# Redesigning a minibinder against a TusA family sulfurtransferase

Target, a sulfurtransferase TusA family protein or one domain of it: MIDDTLDCTGLMCPMPIVKLAKKMKEMESGKVLELVADDVGSKEDVPAWCNRTGNELVDQKEEGGKFIYYVKKK

Starting binder, 94 residues: SSDEERERAFERLMRRWERVSRVFQRRLERAERGEDEDDDDDDEDEREFRGMSLEELRRLRYRVMRELAERLIRDLGFDPDLVERWIERFRRRR

The predicted pose of the binder on its target:
């Protein structure tokens, strides 16, 4: 179940992670955010951010040249 | 309301980073192909940086990135090591 979506297509590193961090500050624990990006740097940055902050990257996939991440708020 | 002013200033800085980065990348790619740099005079982002050399734009981009990095650490609590990795990534793509 996805509780919110954050569209970061067209944004270059580090902007997808910046927006992810700001959105996560307002989300409730246990909620899931769908993050959509097309910057290849997100493949390294999103998992690293989740690991450092304790938020869970519960799934990820690639579709149509985009990278889609499902991040659960701790 | 100082939190609102801080947030708006941060968002302006993020948008400035996005604009300068798009223009820099576009001009860098054209330069690597040997093409003329004056092709896009109707683009508002290109007009904002008109008259800047590629090297001047590179320095501006780095300065804006450093300002953004400082705010990420100070205002959003980002790990300084993570931020430094982002900066190093862009430094290598000169």
């Amino acid at each position: 179940m996805i509780d919110d979506t954050l569209d970061c297509t067209g944004l270059m590193c580090p902007m997808p992670i910046v927006k992810l961090a700001k959105k996560m500050k307002e989300m409730e624990s246990g909620k899931v955010l769908e993050l959509v990006a097309d910057d290849v740097g997100s493949k390294e940055d999103v998992p690293a951010w989740c690991n450092r902050t304790g938020n869970e990257l519960v799934d990820q996939k690639e579709e149509g040249g985009k990278f889609i991440y499902y991040v659960k708020k701790k | 309301s100082s939190d609102e002013e801080r947030e708006r200033a941060f968002e302006r800085l993020m948008r400035r980073w996005e604009r300068v980065s798009r223009v820099f990348q576009r001009r860098l790619e054209r330069a690597e192909r040997g093409e003329d740099e004056d092709d896009d005079d109707d683009d508002e982002d290109e007009r904002e940086f008109r008259g800047m050399s590629l090297e001047e734009l590179r320095r501006l981009r780095y300065r804006v990135m450093r300002e953004l990095a400082e705010r990420l650490i100070r205002d959003l609590g980002f790990d300084p090591d993570l931020v430094e990795r982002w900066i190093e990534r862009f430094r290598r793509r000169r």

The site centered on a hydrophobic patch of the target, running from Cys13 and Pro14 in a loop into a helix bearing Met15, Ile17, Val18 and Ala21, with Trp49 alongside. The target's Lys22, Glu44, Asp45 and Arg52 formed a charged rim. The binder met this surface with helices 1, 3 and 4 and the loop between the last two.

None of these binders was made or assayed, so every structure and outcome is a computed prediction. Each step was compared with the baseline, the best design up to that point, beginning with the starting binder.

## D45E

The binder's Asp45, in helix 2, had no lasting contact with the target. The D45E variant was predicted to bind about as tightly as the baseline, which was kept. Glu45 also stayed clear of the target, although the binder's Trp17 picked up a contact with the target's Cys13. Lengthening an acidic side chain away from the site probably changed little.

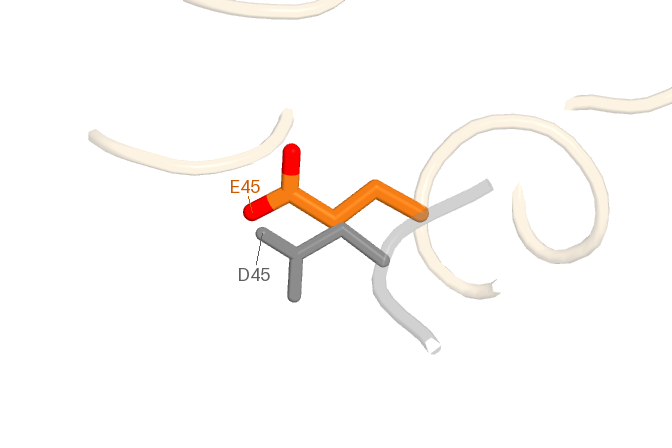
D45E, with no target residue near enough to draw; close-ups show the old side chain in gray, the new one in orange and target residues in blue. Here and below, any dashes link polar atoms that lie close in one sampled model; some don't hold up in repeat predictions, and the text doesn't count them.

## M14R

Met14, in the binder's helix 1, lay against the target's Met15 and Val18. The predicted interface for M14R was worse than the baseline's, and the replacement was dropped. The variant could not be placed reliably on the target. A charged side chain probably suited this hydrophobic surface less well than flexible, nonpolar methionine.

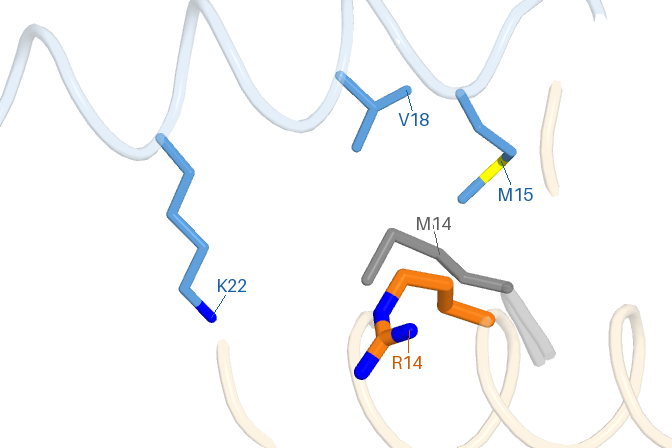
M14R beside the target's Met15, Val18 and Lys22.

## Q25Y

The binder's Gln25, further along helix 1, made no consistent contact. With Q25Y, the binder was expected to hold the target about as strongly, so the baseline stood. Tyr25 reached the target's Met12, while the binder's Phe90 lost the target's Cys13. The gain and loss may have offset each other.

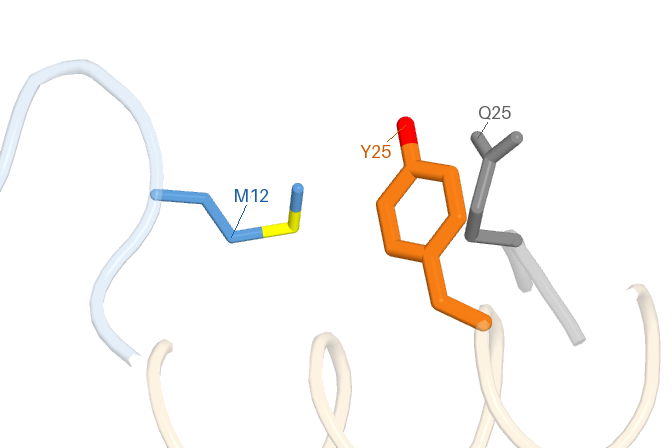
Q25Y with the target's Met12.

## D81N

Asp81, in the binder's helix 4, did not engage the target. Against the baseline, D81N came out about even in predicted binding and was not retained. Asn81 formed no contact either, suggesting that the charge here mattered little.

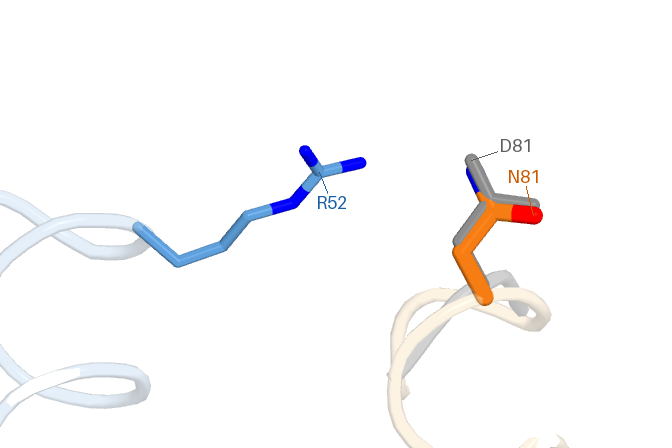
D81N near the target's Arg52.

## L76V

The binder's Leu76, in helix 3, rested against the target's Lys22. The modelled interface for L76V was roughly as good as the baseline's, which stayed in place. Val76 fell short of the target, and a salt bridge appeared between the binder's Arg93 and the target's Asp39. A smaller hydrophobic residue seemed tolerable here, though the new bridge may have masked a cost.

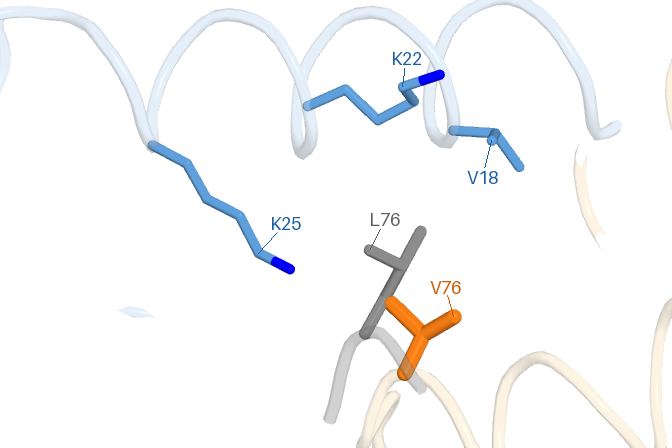
L76V with the target's Val18, Lys22 and Lys25.

## E7Q

Glu7, in the binder's helix 1, formed a salt bridge with the target's Lys22. Edited by E7Q, the binder was predicted to bind about as strongly, and the baseline was unchanged. Neutral Gln7 gave up the contact. The bridge was apparently dispensable, perhaps because the binder's Glu11 also paired with that lysine.

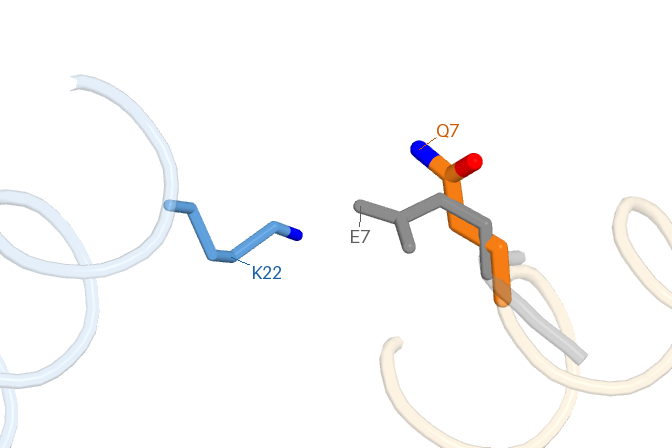
E7Q and the target's Lys22.

## F10Y/R89E

The binder's Phe10, in helix 1, touched the target's Val18, and its Arg89, in helix 4, made salt bridges with the target's Glu44 and Asp45. The F10Y/R89E variant was predicted to bind more weakly than the baseline and was discarded. No dependable binding arrangement emerged. A glutamate facing two acidic residues was a plausible cause, but so was a new hydroxyl near hydrophobic surface, and the two were not separated.

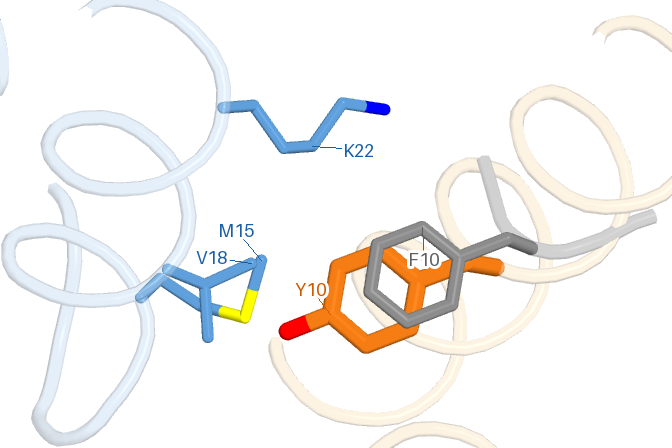
F10Y with the target's Met15, Val18 and Lys22, the variant superimposed on the earlier design's pose.

## L68D/L76F

Both replacements fell in the binder's helix 3, where Leu68 contacted the target's Pro14 and Leu76 its Lys22. The computed interface for L68D/L76F was poorer than the baseline's, and neither was kept. The variant's position on the target was uncertain. Aspartate may have been costly to bury against proline, or phenylalanine may have crowded its neighbors.

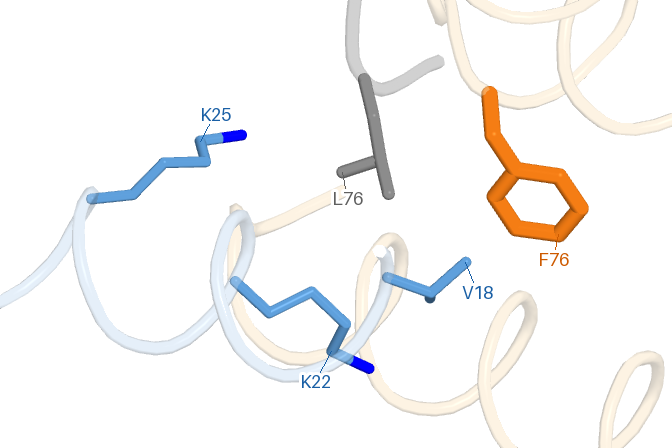
L76F with the target's Val18, Lys22 and Lys25, the variant overlaid on the earlier design's pose.

## F78D

Phe78, in the binder's loop between helices 3 and 4, nestled among the target's Ile17, Ala21 and Trp49. With F78D, the binder was expected to bind about as strongly as before, so the baseline remained. Asp78 formed a salt bridge with the target's Arg52, but the binder sat differently. The tie therefore probably reflected an alternative way of docking, and did not show that aspartate suited the hydrophobic pocket.

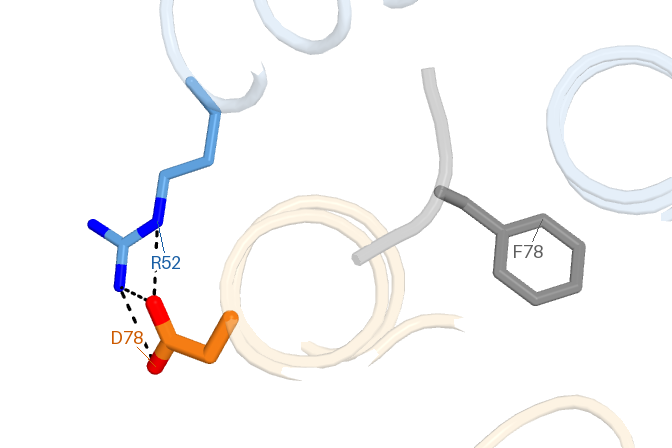
F78D and the target's Arg52, with the old binder superimposed on the new pose.

## F10L/M65L

The binder's Phe10 lay against the target's Val18, while its Met65, in helix 3, had no regular contact. The F10L/M65L variant was predicted to bind far more tightly and became the baseline.

Leu10 no longer reached the target, and Leu65 settled against the target's Pro14. The binder's Phe78 gained the target's Val18, and its Trp17 and Arg89 both gained the target's Cys13. A smaller residue at 10 may have let the surfaces close up, while Leu65 offered the proline ring a nonpolar partner. Neither replacement was tried alone, so the credit belonged to the pair.

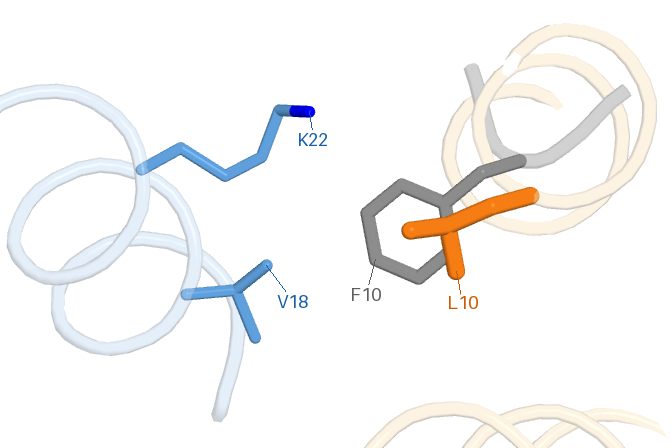
F10L near the target's Val18 and Lys22.

## W86V

Trp86, in the binder's helix 4, covered the target's Cys13, Pro14 and Ile17 and hydrogen-bonded to the target's Asp45. The predicted interface for W86V was better than the baseline's, and the replacement was carried forward.

Of those partners, Val86 kept only Pro14. The binder's Phe78 picked up the target's Trp49, while its Arg89 lost the target's Cys13. Despite its contacts, the bulky indole may have kept the neighboring loop from seating well.

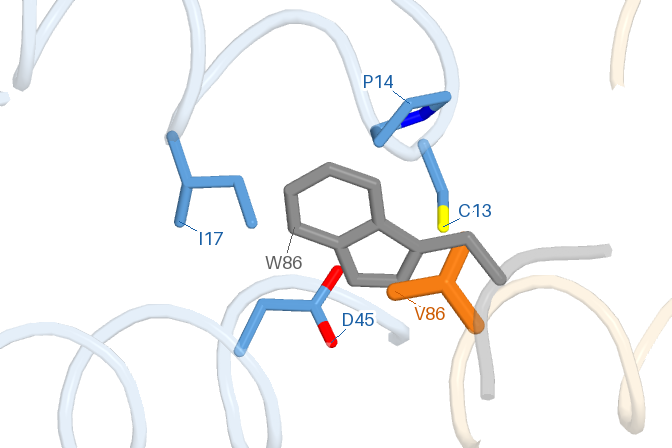
W86V with the target's Cys13, Pro14, Ile17 and Asp45.

## M14L

The binder's Met14 now spanned the target's Met15, Val18 and Lys22. Carrying M14L, the binder was expected to bind less strongly, and methionine was kept. Leu14 held the first two contacts but missed Lys22, and the binder's Gln25 lost a contact it had by then with the target's Met12. Taken with M14R, this suggested that the position needed both reach and nonpolar character.

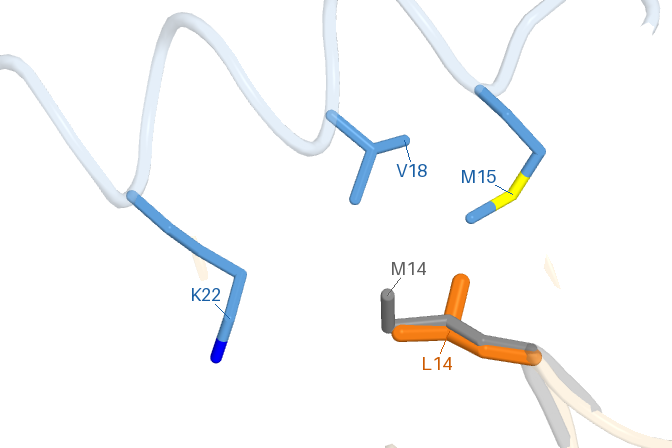
M14L against the target's Met15, Val18 and Lys22.

## L76S

The binder's Leu76 still leaned on the target's Lys22. Compared with the baseline, L76S was predicted to bind more weakly and was set aside. Ser76 had no persistent contact. The binder's Leu82 gained the target's Ile17, but its Trp17 and Gln25 lost the target's Cys13 and Met12, respectively. Valine had also lost Lys22, without a penalty on the earlier baseline, so hydrophobic bulk here may have mattered more than that one contact.

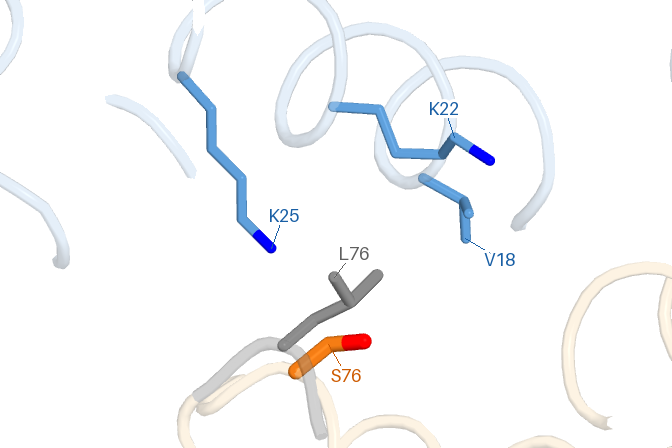
L76S with the target's Val18, Lys22 and Lys25.

## E18R

Glu18, in the binder's helix 1, lay along the target's Leu11 and Met15. The modelled interface for E18R was far worse than the baseline's, so glutamate stayed. Arg18 touched the target's Met12 instead, while the binder's Trp17 lost Cys13 and its Gln25 lost Met12. The longer side chain may have unseated helix 1, and its positive charge may have been unwelcome near the target's Lys19.

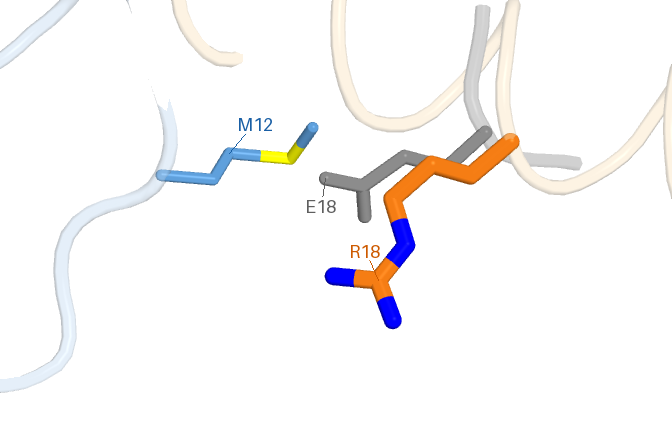
E18R and the target's Met12, with the old binder overlaid on the new pose.

## F78Y

The binder's Phe78 occupied the pocket lined by the target's Ile17, Ala21 and Trp49. With F78Y, the binder was predicted to bind much less strongly, and the replacement was rejected. No trustworthy placement was found. The pocket probably lacked room or a polar partner for the added hydroxyl. Aspartate had broken even here only on an earlier baseline and in a different pose.

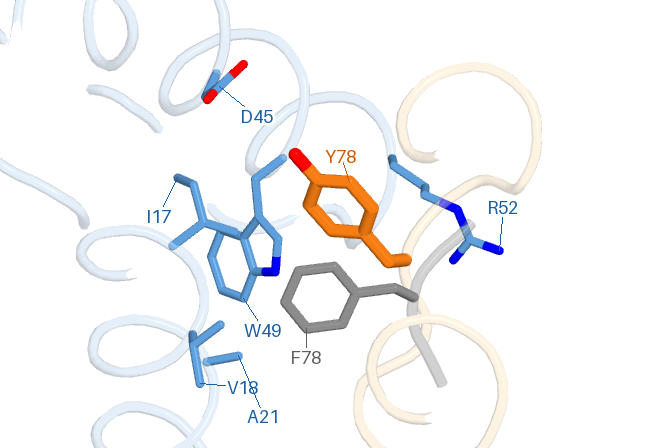
F78Y among the target's Ile17, Val18, Ala21, Asp45, Trp49 and Arg52.

## R61M

Arg61, in the binder's helix 3, had no stable contact with the target. The R61M variant was predicted to bind more tightly and took over as the baseline.

Met61 met the target's Met12, as did the binder's Ser21 and Trp17, the latter also hydrogen-bonding to the Met12 backbone. The binder's Phe90 lost the target's Cys13. Exchanging a charge for a flexible nonpolar chain probably completed a hydrophobic cradle for Met12.

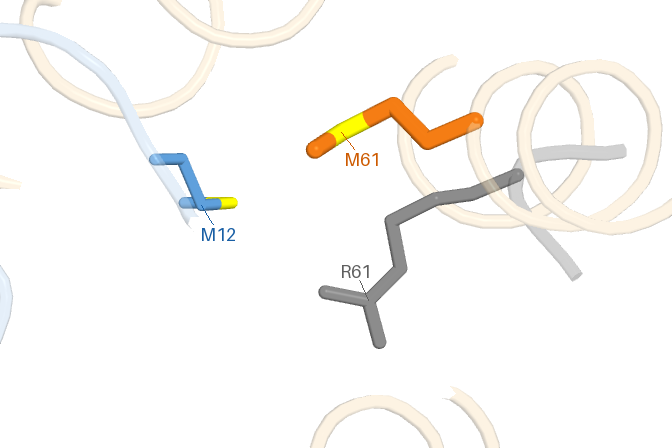
R61M with the target's Met12.

## R63A/E70P

The binder's Arg63 and Glu70, both in helix 3, did not engage the target. The computed interface for R63A/E70P was worse than the baseline's, and both were dropped. Neither new residue contacted the target, so contacts did not explain the result. Proline lacks the backbone NH that a helix relies on and may have distorted this one, though R63A could also have contributed.

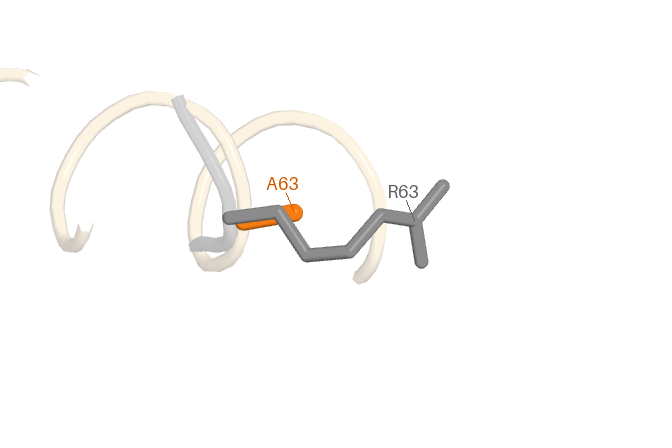
R63A, with no target residue close enough to be shown.

## W17I/L76H

The binder's Trp17, in helix 1, covered the target's Met12, Cys13, Pro14 and Met15 and hydrogen-bonded to the backbone of the first two. Its Leu76 contacted the target's Lys22. Edited by W17I/L76H, the binder was expected to bind far less strongly, and the baseline was retained.

Ile17 kept only Met12 and Met15, without hydrogen bonds, and His76 merely grazed the target's Lys25. The binder's Glu7, Met14 and Val86 gained the target's Lys25, Lys19 and Cys13, respectively, while its Gln25 lost Met12 and its Phe78 lost Trp49. Removing the indole was a plausible cause, but polar histidine at 76 could have shared the blame.

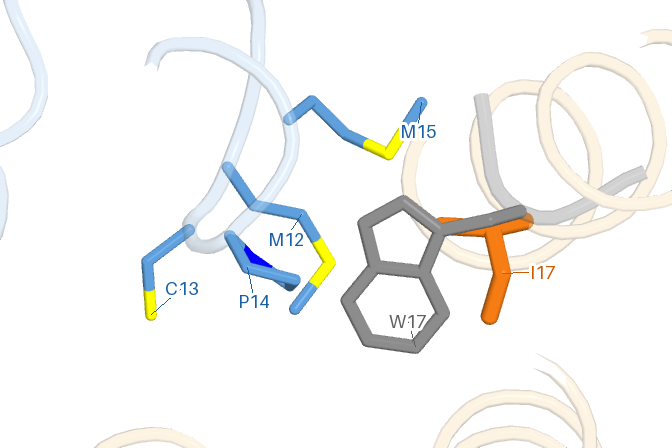
W17I with the target's Met12, Cys13, Pro14 and Met15.

## The resulting design

The best design carried F10L/R61M/M65L/W86V. It was predicted to bind far better than the starting binder, with a confidently modelled interface.

Final sequence: SSDEERERALERLMRRWERVSRVFQRRLERAERGEDEDDDDDDEDEREFRGMSLEELRRLMYRVLRELAERLIRDLGFDPDLVERVIERFRRRR

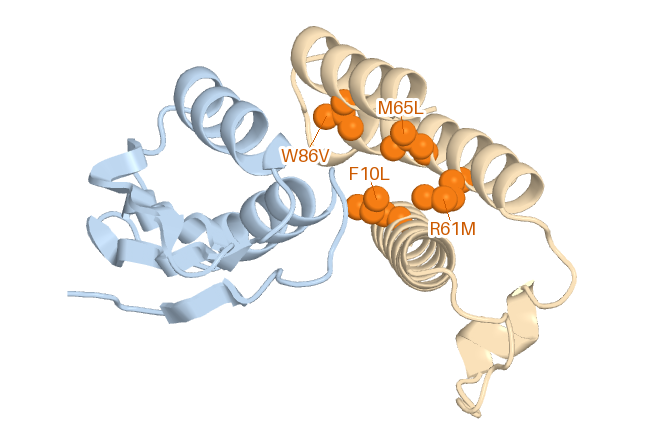
The whole final complex, with the target in pale blue, the binder in pale orange and side chains that differ from the start as orange spheres.

## What the predictions favored

The predictions favored close, mostly nonpolar coverage of the target from Met12 to Val18. On the binder, that meant methionine at 61 against Met12, tryptophan at 17 along the loop and its backbone, and methionine at 14 across Met15 and Val18. Leu65 and Val86 met the target's Pro14. Smaller side chains were preferred at 86 and, in combination with Leu65, at 10.

The binder's Phe78 and Leu82 covered the surface around the target's Ile17 and Trp49, and position 76 seemed to need a modest hydrophobic residue. At the rim, the favored design set Glu11 and Glu18 against the target's Lys22 and Lys19, Asp79 against its Arg52, and Arg85 and Arg89 against its acidic Glu44 and Asp45 patch. Most of these pairings were never tested singly, and Glu7 appeared optional.

The predictions argued against arginine at binder positions 14 or 18, leucine at 14, serine at 76 and tyrosine at 78. With less certainty, since each came in a pair, they also disfavored acidic residues at 68 or 89, proline within helix 3 and the loss of Trp17.